Interviewer: The target is a DUF7683 domain-containing protein from Pirellulaceae.

Target sequence: MKLERLIRGYDKHTEDVVCEYPLECVPLQEMAAIYPTENDPWMYDCYPINDDSERLLRVHNDFPDLEKDTTDFFIECEASFPVD

Starting nanobody, numbered sequentially along the chain: QVQLVESGGGLVQSGDSLRLSCTASGRIFRRYTMGWYRQAPGKRRELVADIYGGGITNYADSVKGRFTISRDNTKDTVYLQMNSLKPEDTAVYYCNAHRTATKEEYWGKGTQVTVSS

Computed backbone of the complex, before any changes:
Amino acid sequence: MKLERLIRGYDKHTEDVVCEYPLECVPLQEMAAIYPTENDPWMYDCYPINDDSERLLRVHNDFPDLEKDTTDFFIECEASFPVD
Amino acid sequence: QVQLVESGGGLVQSGDSLRLSCTASGRIFRRYTMGWYRQAPGKRRELVADIYGGGITNYADSVKGRFTISRDNTKDTVYLQMNSLKPEDTAVYYCNAHRTATKEEYWGKGTQVTVSS
């Protein structure tokens, strides 16, 4: 099983996924400190991007340009499994 | 508001299989962690299994190897495949949807599973 963390953007009207950005540089421990992660310390759940997480993204140079007028952004974790 | 509707419960014999389904009414199903809980008479409600939006799963020790949770985000449905059922699995099974960041939580009304010896 491989885990990939990403920022996923959803169109505010259609709720379709419109963009995805890999989350590569922000330490998990720093990101987990800004959310209520007592029961999800590995951040496997879905978390909305907020001002604190954007600040962390900028500090760690792990930020895309986020078009928040049209798009809702979330930090998400995907599991992938070998097909063979 | 998210509504959860369970189905697939019933009366079966020890060793049989059942598949529970839970369909969510709501558009952002992918963002919820879905789970199955159960409550037998006189006992506390316990986690059976959960599955995150990205596919990570957790199981109670008592069901590992026998039960499989899965989800289909295109149908807004979570499943519990229950194999090798035992009388101890008898309970009302509840579907749960939650999001840790917002502390949102929704419960289904439950579906009865009864396993006779």
């Amino acid at each position: 099983m491989k885990l990939e963390r990403l920022i996923r953007g959803y169109d505010k009207h259609t709720e379709d996924v419109v963009c995805e950005y890999p989350l590569e540089c922000v330490p998990l421990q720093e990101m987990a400190a800004i959310y209520p992660t007592e029961n999800d310390p590995w951040m496997y759940d879905c978390y909305p991007i907020n001002d604190d997480s954007e600040r962390l993204l900028r500090v760690h140079n792990d930020f895309p340009d986020l078009e928040k007028d049209t798009t809702d952004f979330f930090i998400e974790c995907e599991a992938s499994f070998p097909v063979d | 508001q998210v509504q959860l509707v369970e189905s697939g419960g019933g009366l079966v014999q020890s060793g049989d299989s059942l598949r529970l389904s839970c369909t969510a009414s709501g558009r952002i199903f992918r963002r919820y962690t879905m789970g199955w809980y159960r409550q037998a008479p006189g006992k506390r409600r316990e986690l059976v299994a959960d599955i995150y939006g990205g596919g990570i799963t957790n199981y109670a020790d008592s069901v590992k190897g026998r039960f499989t949770i899965s989800r289909d985000n295109t149908k807004d449905t979570v499943y519990l495949q229950m194999n090798s059922l035992k009388p101890e699995d008898t309970a009302v099974y509840y579907c749960n949807a939650h999001r840790t960041a917002t502390k949102e939580e929704y419960w289904g009304k439950g579906t009865q599973v009864t396993v006779s010896s």

Designer: All the structures and binding effects here are inferred by computation, not observed.

Interviewer: What happens with the nanobody mutations Tyr52→Glu and Gly54→Arg, both in CDR2?

Designer: Computed binding goes down sharply, so the starting design remains the baseline. There, Tyr52 rests against the target's Tyr44 and Asp45, and Gly54 forms a backbone hydrogen bond with its Ala79. The variant has no reliable placement. Glutamate may be repelled by Asp45, and arginine may crowd the backbone pairing.

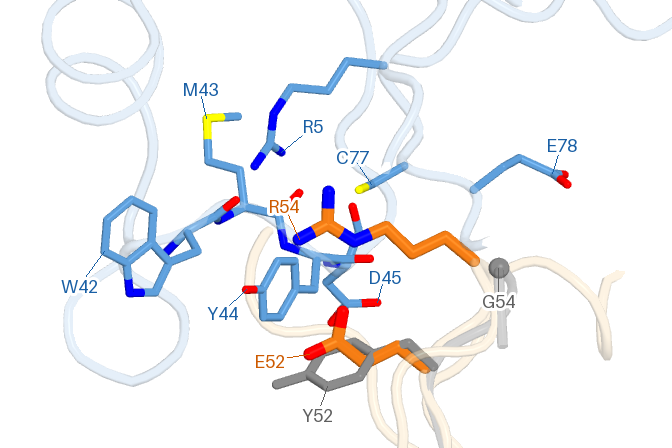
Tyr52→Glu and Gly54→Arg overlaid on the earlier pose, with old side chains gray, new ones orange, and target residues, including Tyr44, Asp45 and Glu78, blue. The close-ups each come from a single predicted structure, whose polar contacts are dashed; the text follows the consensus of the predictions, so the two can differ.

Interviewer: And Arg31→Ala with Thr33→Arg, in CDR1?

Designer: The pair is predicted to be helpful and becomes the baseline. Arg31 lies against the target's Tyr10, Cys46 and Phe74, whereas alanine only grazes Cys46. Position 33 trades a hydrogen bond to Asp45 for faint contact with it and Asn39, and the binder's Ile28 gains Tyr10. The contacts hardly explain the gain, though removing a charge from a hydrophobic patch could help.

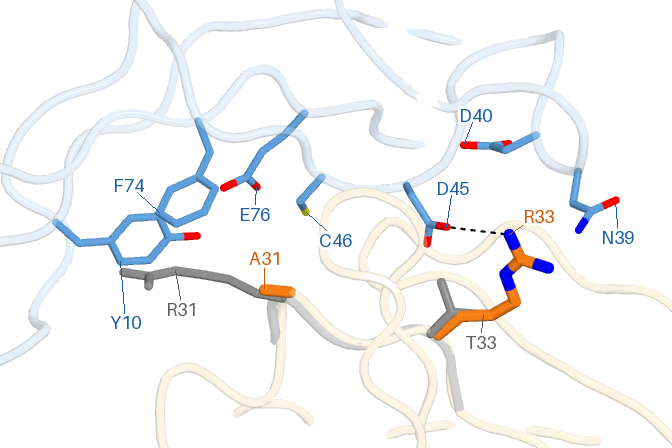
Arg31→Ala and Thr33→Arg with the target's Tyr10, Asn39, Asp45, Cys46 and Phe74.

Interviewer: What about Arg27→Tyr, Ile28→Val and Arg30→Gln?

Designer: Predicted affinity is lower, and the baseline stays. Tyr27 still touches the target's Glu15 but cannot keep arginine's salt bridge. Val28 loses isoleucine's hold on Tyr10, Glu15 and Phe74. Gln30 meets Tyr10 and removes a positive charge beside the target's Arg8, but any relief seems outweighed by the losses.

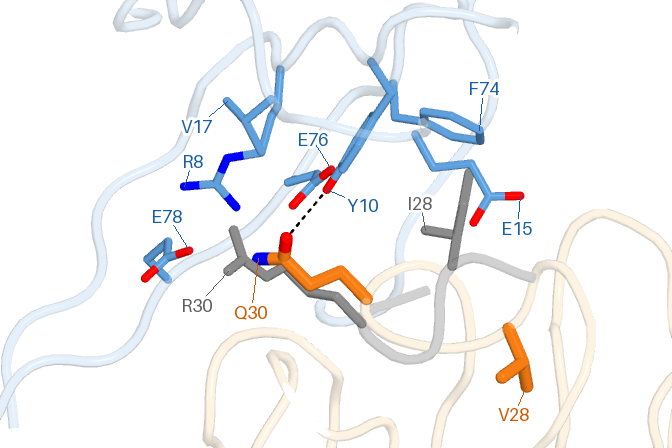
Arg30→Gln and Ile28→Val near the target's Arg8, Tyr10, Glu15 and Phe74.

Interviewer: How do Arg27→Glu, Arg33→Pro and, in CDR3, Thr100→Ser fare?

Designer: They are computed to be very unfavorable and are dropped. No dependable pose emerges. Glu27 would put a like charge where arginine pairs with the target's Glu15. Proline may distort the backbone where Arg33 brushes Asn39 and Asp45. Serine could keep threonine's hydrogen bond to Asp45, but offers less surface to it and Tyr47.

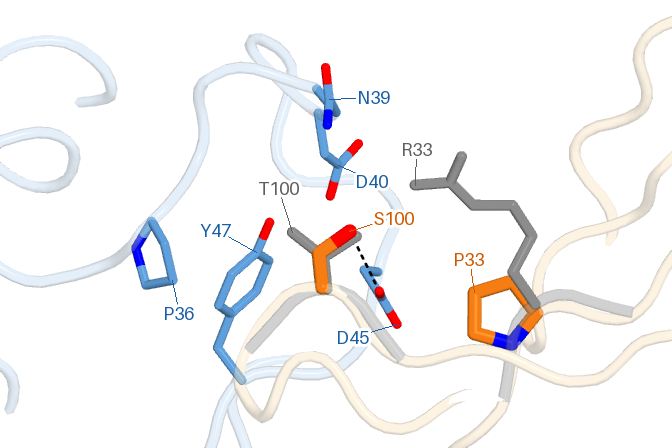
Thr100→Ser and Arg33→Pro beside the target's Asn39, Asp45 and Tyr47.

Interviewer: Take Gly53→Ser, Thr100→Ile and Lys103→Leu.

Designer: Computed binding falls a long way, leaving the baseline unchanged. Ser53 adds only glancing contact with the target's Tyr44 and Cys46. Ile100 sits against Asp40 and Asp45, without threonine's hydrogen bond or its contact with Tyr47. Leu103 gives up lysine's contact with Pro36, and the binder's Ala101 loses Pro48. CDR3 appears to loosen, though no single mutation can be blamed.

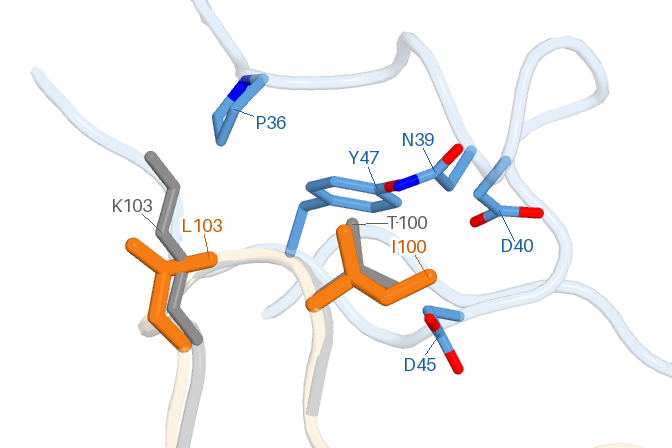
Thr100→Ile and Lys103→Leu with the target's Pro36, Asp40, Asp45 and Tyr47.

Interviewer: What do Arg27→Pro, Tyr52→Ile and Ala101→Pro do?

Designer: They are predicted to be very harmful and are discarded. With no trustworthy pose, only the baseline offers clues: Arg27 pairs with the target's Glu15, Tyr52 covers Tyr44 and Asp45, and Ala101 fits against Tyr47 and Pro48. Removing a charge and an aromatic ring while stiffening two loops could disturb all three sites.

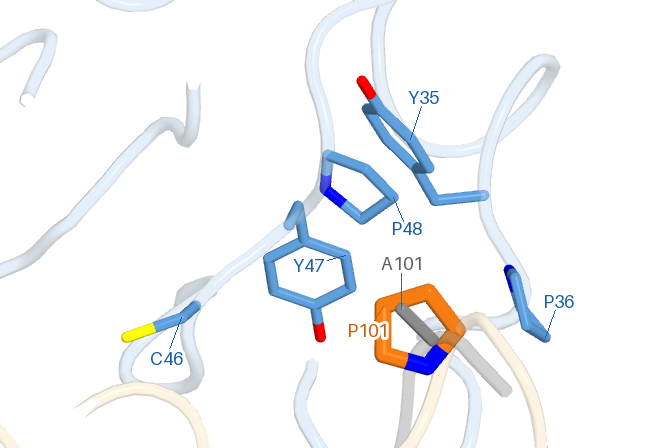
Ala101→Pro near the target's Pro36, Tyr47 and Pro48.

Interviewer: And Gly54→Arg, Ile56→Thr and Arg99→Gln?

Designer: Predicted affinity is much lower, so the baseline holds. The binder's position is again uncertain. Arginine may obstruct Gly54's backbone bond to the target's Ala79, and threonine is smaller and more polar than the isoleucine lying on Leu3 and Tyr44. Arg99 only skims Cys46, Pro48 and Phe74, so it has less to lose.

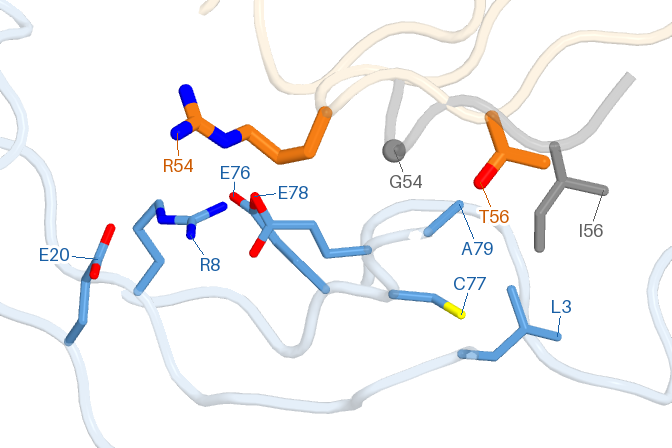
Gly54→Arg and Ile56→Thr with the target's Leu3, Glu78 and Ala79.

Interviewer: Suppose the mutations are Arg30→Gln, Ala31→Ile and Thr100→Ile.

Designer: Computed binding goes up, and all three enter the baseline. Ile31 reaches the target's Tyr10, Cys46 and Phe74, giving that hydrophobic patch an uncharged partner where alanine offers little. Gln30 removes the like charge beside Arg8 and makes only light contacts. Ile100 keeps threonine's packing on Asp45 and Tyr47 and hydrogen-bonds to Asp45 through its backbone. Gln30 and Ile100 each appear in an earlier losing design, so their companions evidently matter.

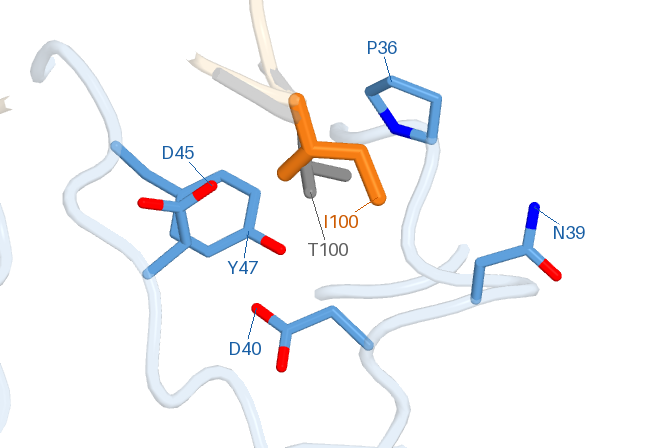
Thr100→Ile beside the target's Asp40, Asp45 and Tyr47.

Interviewer: What comes of Gly53→Ser, Arg99→Leu and Glu105→Asp?

Designer: This combination is computed to be favorable and is the new baseline. Leu99 settles on the target's Cys46, a plausible nonpolar match, where arginine only brushes Asp45, Pro48 and Phe74. Ser53 adds slight contact with Cys46 and Glu76, while position 105 has no lasting contact either way. The binder's Gln30 gains Tyr10 and Ile56 gains Ala79, although Arg33 loses a salt bridge it makes with Asp45 in the preceding baseline.

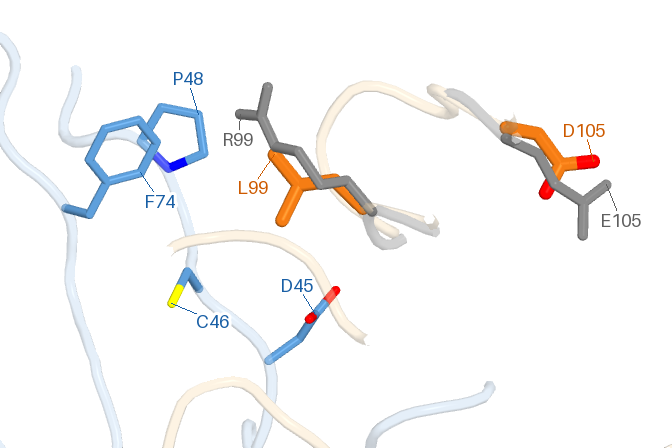
Arg99→Leu and Glu105→Asp, shown with the target's Asp45, Cys46, Pro48 and Phe74.

Interviewer: How about Arg27→Gln, Tyr52→Val and Thr102→Ser?

Designer: Predicted affinity is far lower, and none is kept. Val52 holds the target's Tyr44 but loses Asp45, and the binder's Ile100 loses its backbone bond to Asp45. Arg33 regains its salt bridge without rescuing the design. Position 27 grazes Glu15 either way, and Ser102 sheds only a faint contact with Pro48, so I suspect the missing ring.

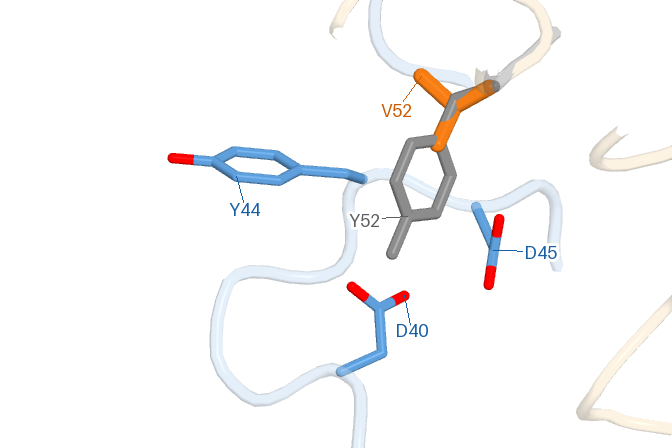
Tyr52→Val near the target's Asp40, Tyr44 and Asp45.

Interviewer: And Gln30→Leu, Leu99→Pro and Ile100→Leu?

Designer: Computed binding drops steeply, with no credible pose, and the baseline stands. In it, Gln30 contacts the target's Tyr10, Leu99 contacts Cys46, and Ile100 lies along Pro36, Asp40 and Asp45. Proline's constrained backbone and leucine's different branching might misalign the backbone bond from position 100 to Asp45.

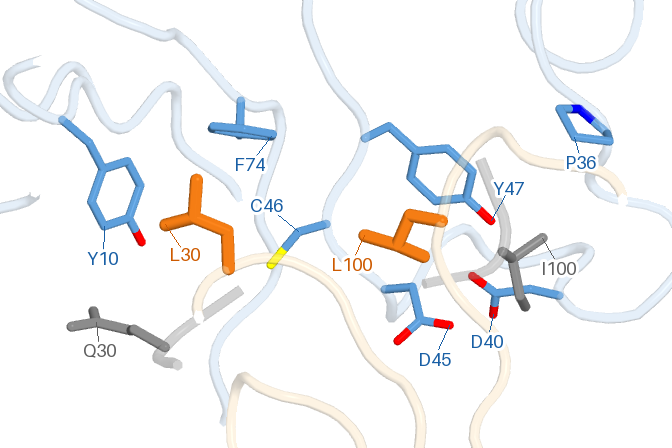
Ile100→Leu and Gln30→Leu with the target's Tyr10, Pro36, Asp40 and Asp45.

Interviewer: What is the effect of Ile28→Arg, Ile31→Val and His98→Arg?

Designer: They are predicted to be harmless but no real improvement, so the baseline stays. Arg28 keeps the target's Tyr10 and Glu15, adding Phe74, a backbone bond to Glu15 and a salt bridge with Asp72. Val31 retains Tyr10, Cys46 and Phe74, and position 98 still only grazes Asp45. The extra contacts may just offset the cost of pulling charges out of water.

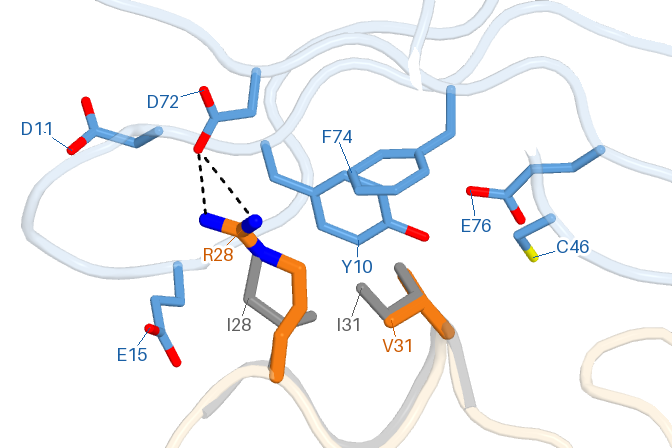
Ile31→Val and Ile28→Arg among the target's Tyr10, Glu15, Cys46, Asp72 and Phe74.

Interviewer: What about Ile28→Gly with Leu99→His?

Designer: The pair is computed to be strongly unfavorable and is set aside. Gly28 makes a backbone bond to the target's Glu15 but loses isoleucine's packing there and on Tyr10. His99 stays on Cys46 and adds a hydrogen bond to its backbone. The new bonds apparently cannot replace the nonpolar side chains.

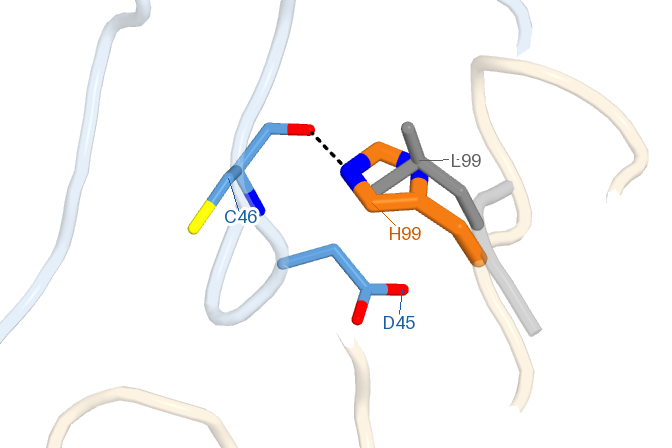
Leu99→His beside the target's Asp45 and Cys46.

Interviewer: And Tyr52→Phe with Ala101→Gly?

Designer: Computed binding goes down a great deal, so the baseline is retained. Phe52 keeps the target's Tyr44 and Asp45, but Gly101 loses Tyr47 and Pro48 and merely brushes Pro36. The binder's Ile100 shifts from Asp40 to Tyr47, and Arg33's salt bridge returns. Alanine's methyl group may steady this loop, though tyrosine's hydroxyl could matter too.

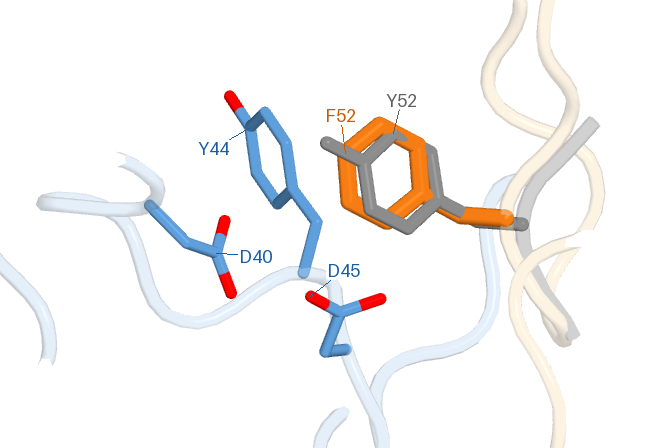
Tyr52→Phe near the target's Asp40, Tyr44 and Asp45.

Interviewer: Consider Ile31→Ala, Ser53→Arg and Gly54→Lys.

Designer: Predicted affinity is much lower, and they are not adopted. The complex has no well-defined arrangement. Alanine would uncover much of the target's Tyr10, Cys46 and Phe74. Two long side chains probably fit poorly where Ser53 skims Cys46 and Glu76 and Gly54 pairs with Ala79, despite the acidic neighbors.

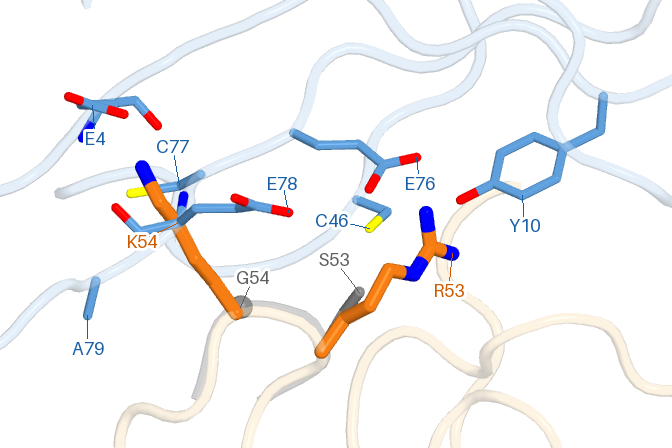
Ser53→Arg and Gly54→Lys overlaid on the earlier pose, near the target's Cys46, Glu76, Glu78 and Ala79.

Interviewer: How do Gly54→Tyr, Leu99→Phe and Ile100→Leu turn out?

Designer: The set is predicted to be very harmful, and the baseline continues. No convincing pose appears. The rings may be too bulky where Gly54 meets the target's Ala79 and Leu99 meets Cys46, and leucine may not reproduce isoleucine's fit against Pro36, Asp40 and Asp45.

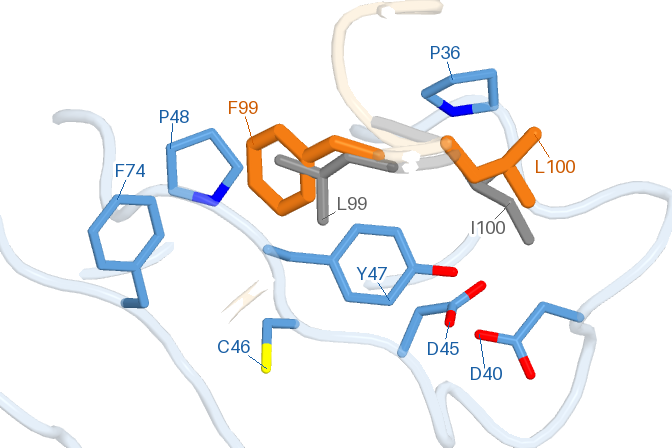
Ile100→Leu and Leu99→Phe with the target's Pro36, Asp40, Asp45 and Cys46.

Interviewer: And Ile28→Ala, Tyr52→Arg and Gly54→Pro?

Designer: They are computed to be highly unfavorable and are left out. Ala28 keeps the target's Tyr10 and swaps packing on Glu15 for a backbone bond. Arg52 retains Tyr44 and Asp45, adding a salt bridge to Asp40 and a hydrogen bond to Asn39's backbone, while Arg33 pairs with Asp45. But Pro54, lacking a backbone NH, touches Tyr44, Cys77 and Glu78 without bonding to Ala79. Ile56 loses Ala79, Leu99 loses Cys46, and Ile100 loses its backbone bond. The added charge pairs seem poor compensation.

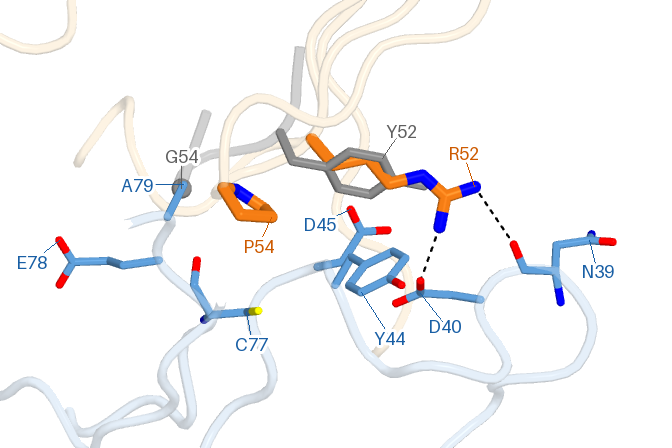
Tyr52→Arg and Gly54→Pro with the target's Asn39, Asp40, Tyr44, Asp45 and Ala79.

Interviewer: What happens with Tyr52→Val, Gly54→Tyr and Ile100→Gln?

Designer: Computed binding goes far down, so the baseline stays. Val52 scarcely reaches the target's Tyr44 and Asp45. Tyr54 leans on Arg8 and Glu78 instead of bonding to Ala79. Gln100 still touches Asp45 but exchanges its backbone bond there for a hydrogen bond to Pro36's backbone, and the binder's Lys103 picks up Pro36. Again, both backbone anchors disappear.

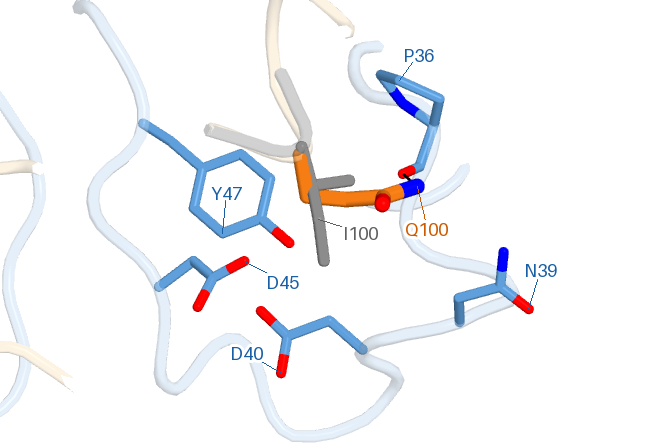
Ile100→Gln near the target's Pro36, Asp40 and Asp45.

Interviewer: Which design is best overall?

Designer: The baseline set by the ninth design, with a confidently modelled interface and far higher predicted affinity than the start. It carries Arg30→Gln, Arg31→Ile, Thr33→Arg, Gly53→Ser, Arg99→Leu, Thr100→Ile and Glu105→Asp.

Its sequence is: QVQLVESGGGLVQSGDSLRLSCTASGRIFQIYRMGWYRQAPGKRRELVADIYSGGITNYADSVKGRFTISRDNTKDTVYLQMNSLKPEDTAVYYCNAHLIATKEDYWGKGTQVTVSS

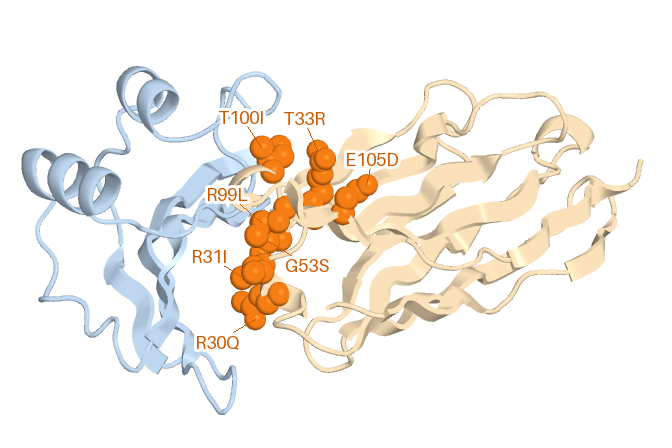
The whole final complex, with the target pale blue, the binder pale orange, and side chains that differ from the start as orange spheres.

Interviewer: So what does this target want from a binder?

Designer: The predictions favor close packing and two backbone hydrogen bonds, though every design combines mutations, so individual roles are inferred. In CDR1, they favor a branched hydrophobic residue at 31 over the target's Tyr10, Cys46 and Phe74, neutral Gln30 near Arg8, and a substantial side chain at 28 against Tyr10 and Glu15.

In CDR2, they favor Tyr52 on the target's Tyr44 and Asp45, Gly54 bonded to Ala79, and Ile56 on Leu3, Tyr44 and Ala79. Every design replacing Tyr52 or Gly54 has much lower predicted affinity.

In CDR3, they favor Leu99 on the target's Cys46, Ile100 with its backbone bonded to Asp45, and Ala101 against Tyr47 and Pro48. They argue against prolines in these loops, trimming positions 28 or 101 to glycine, and giving up packing or backbone bonds for extra salt bridges.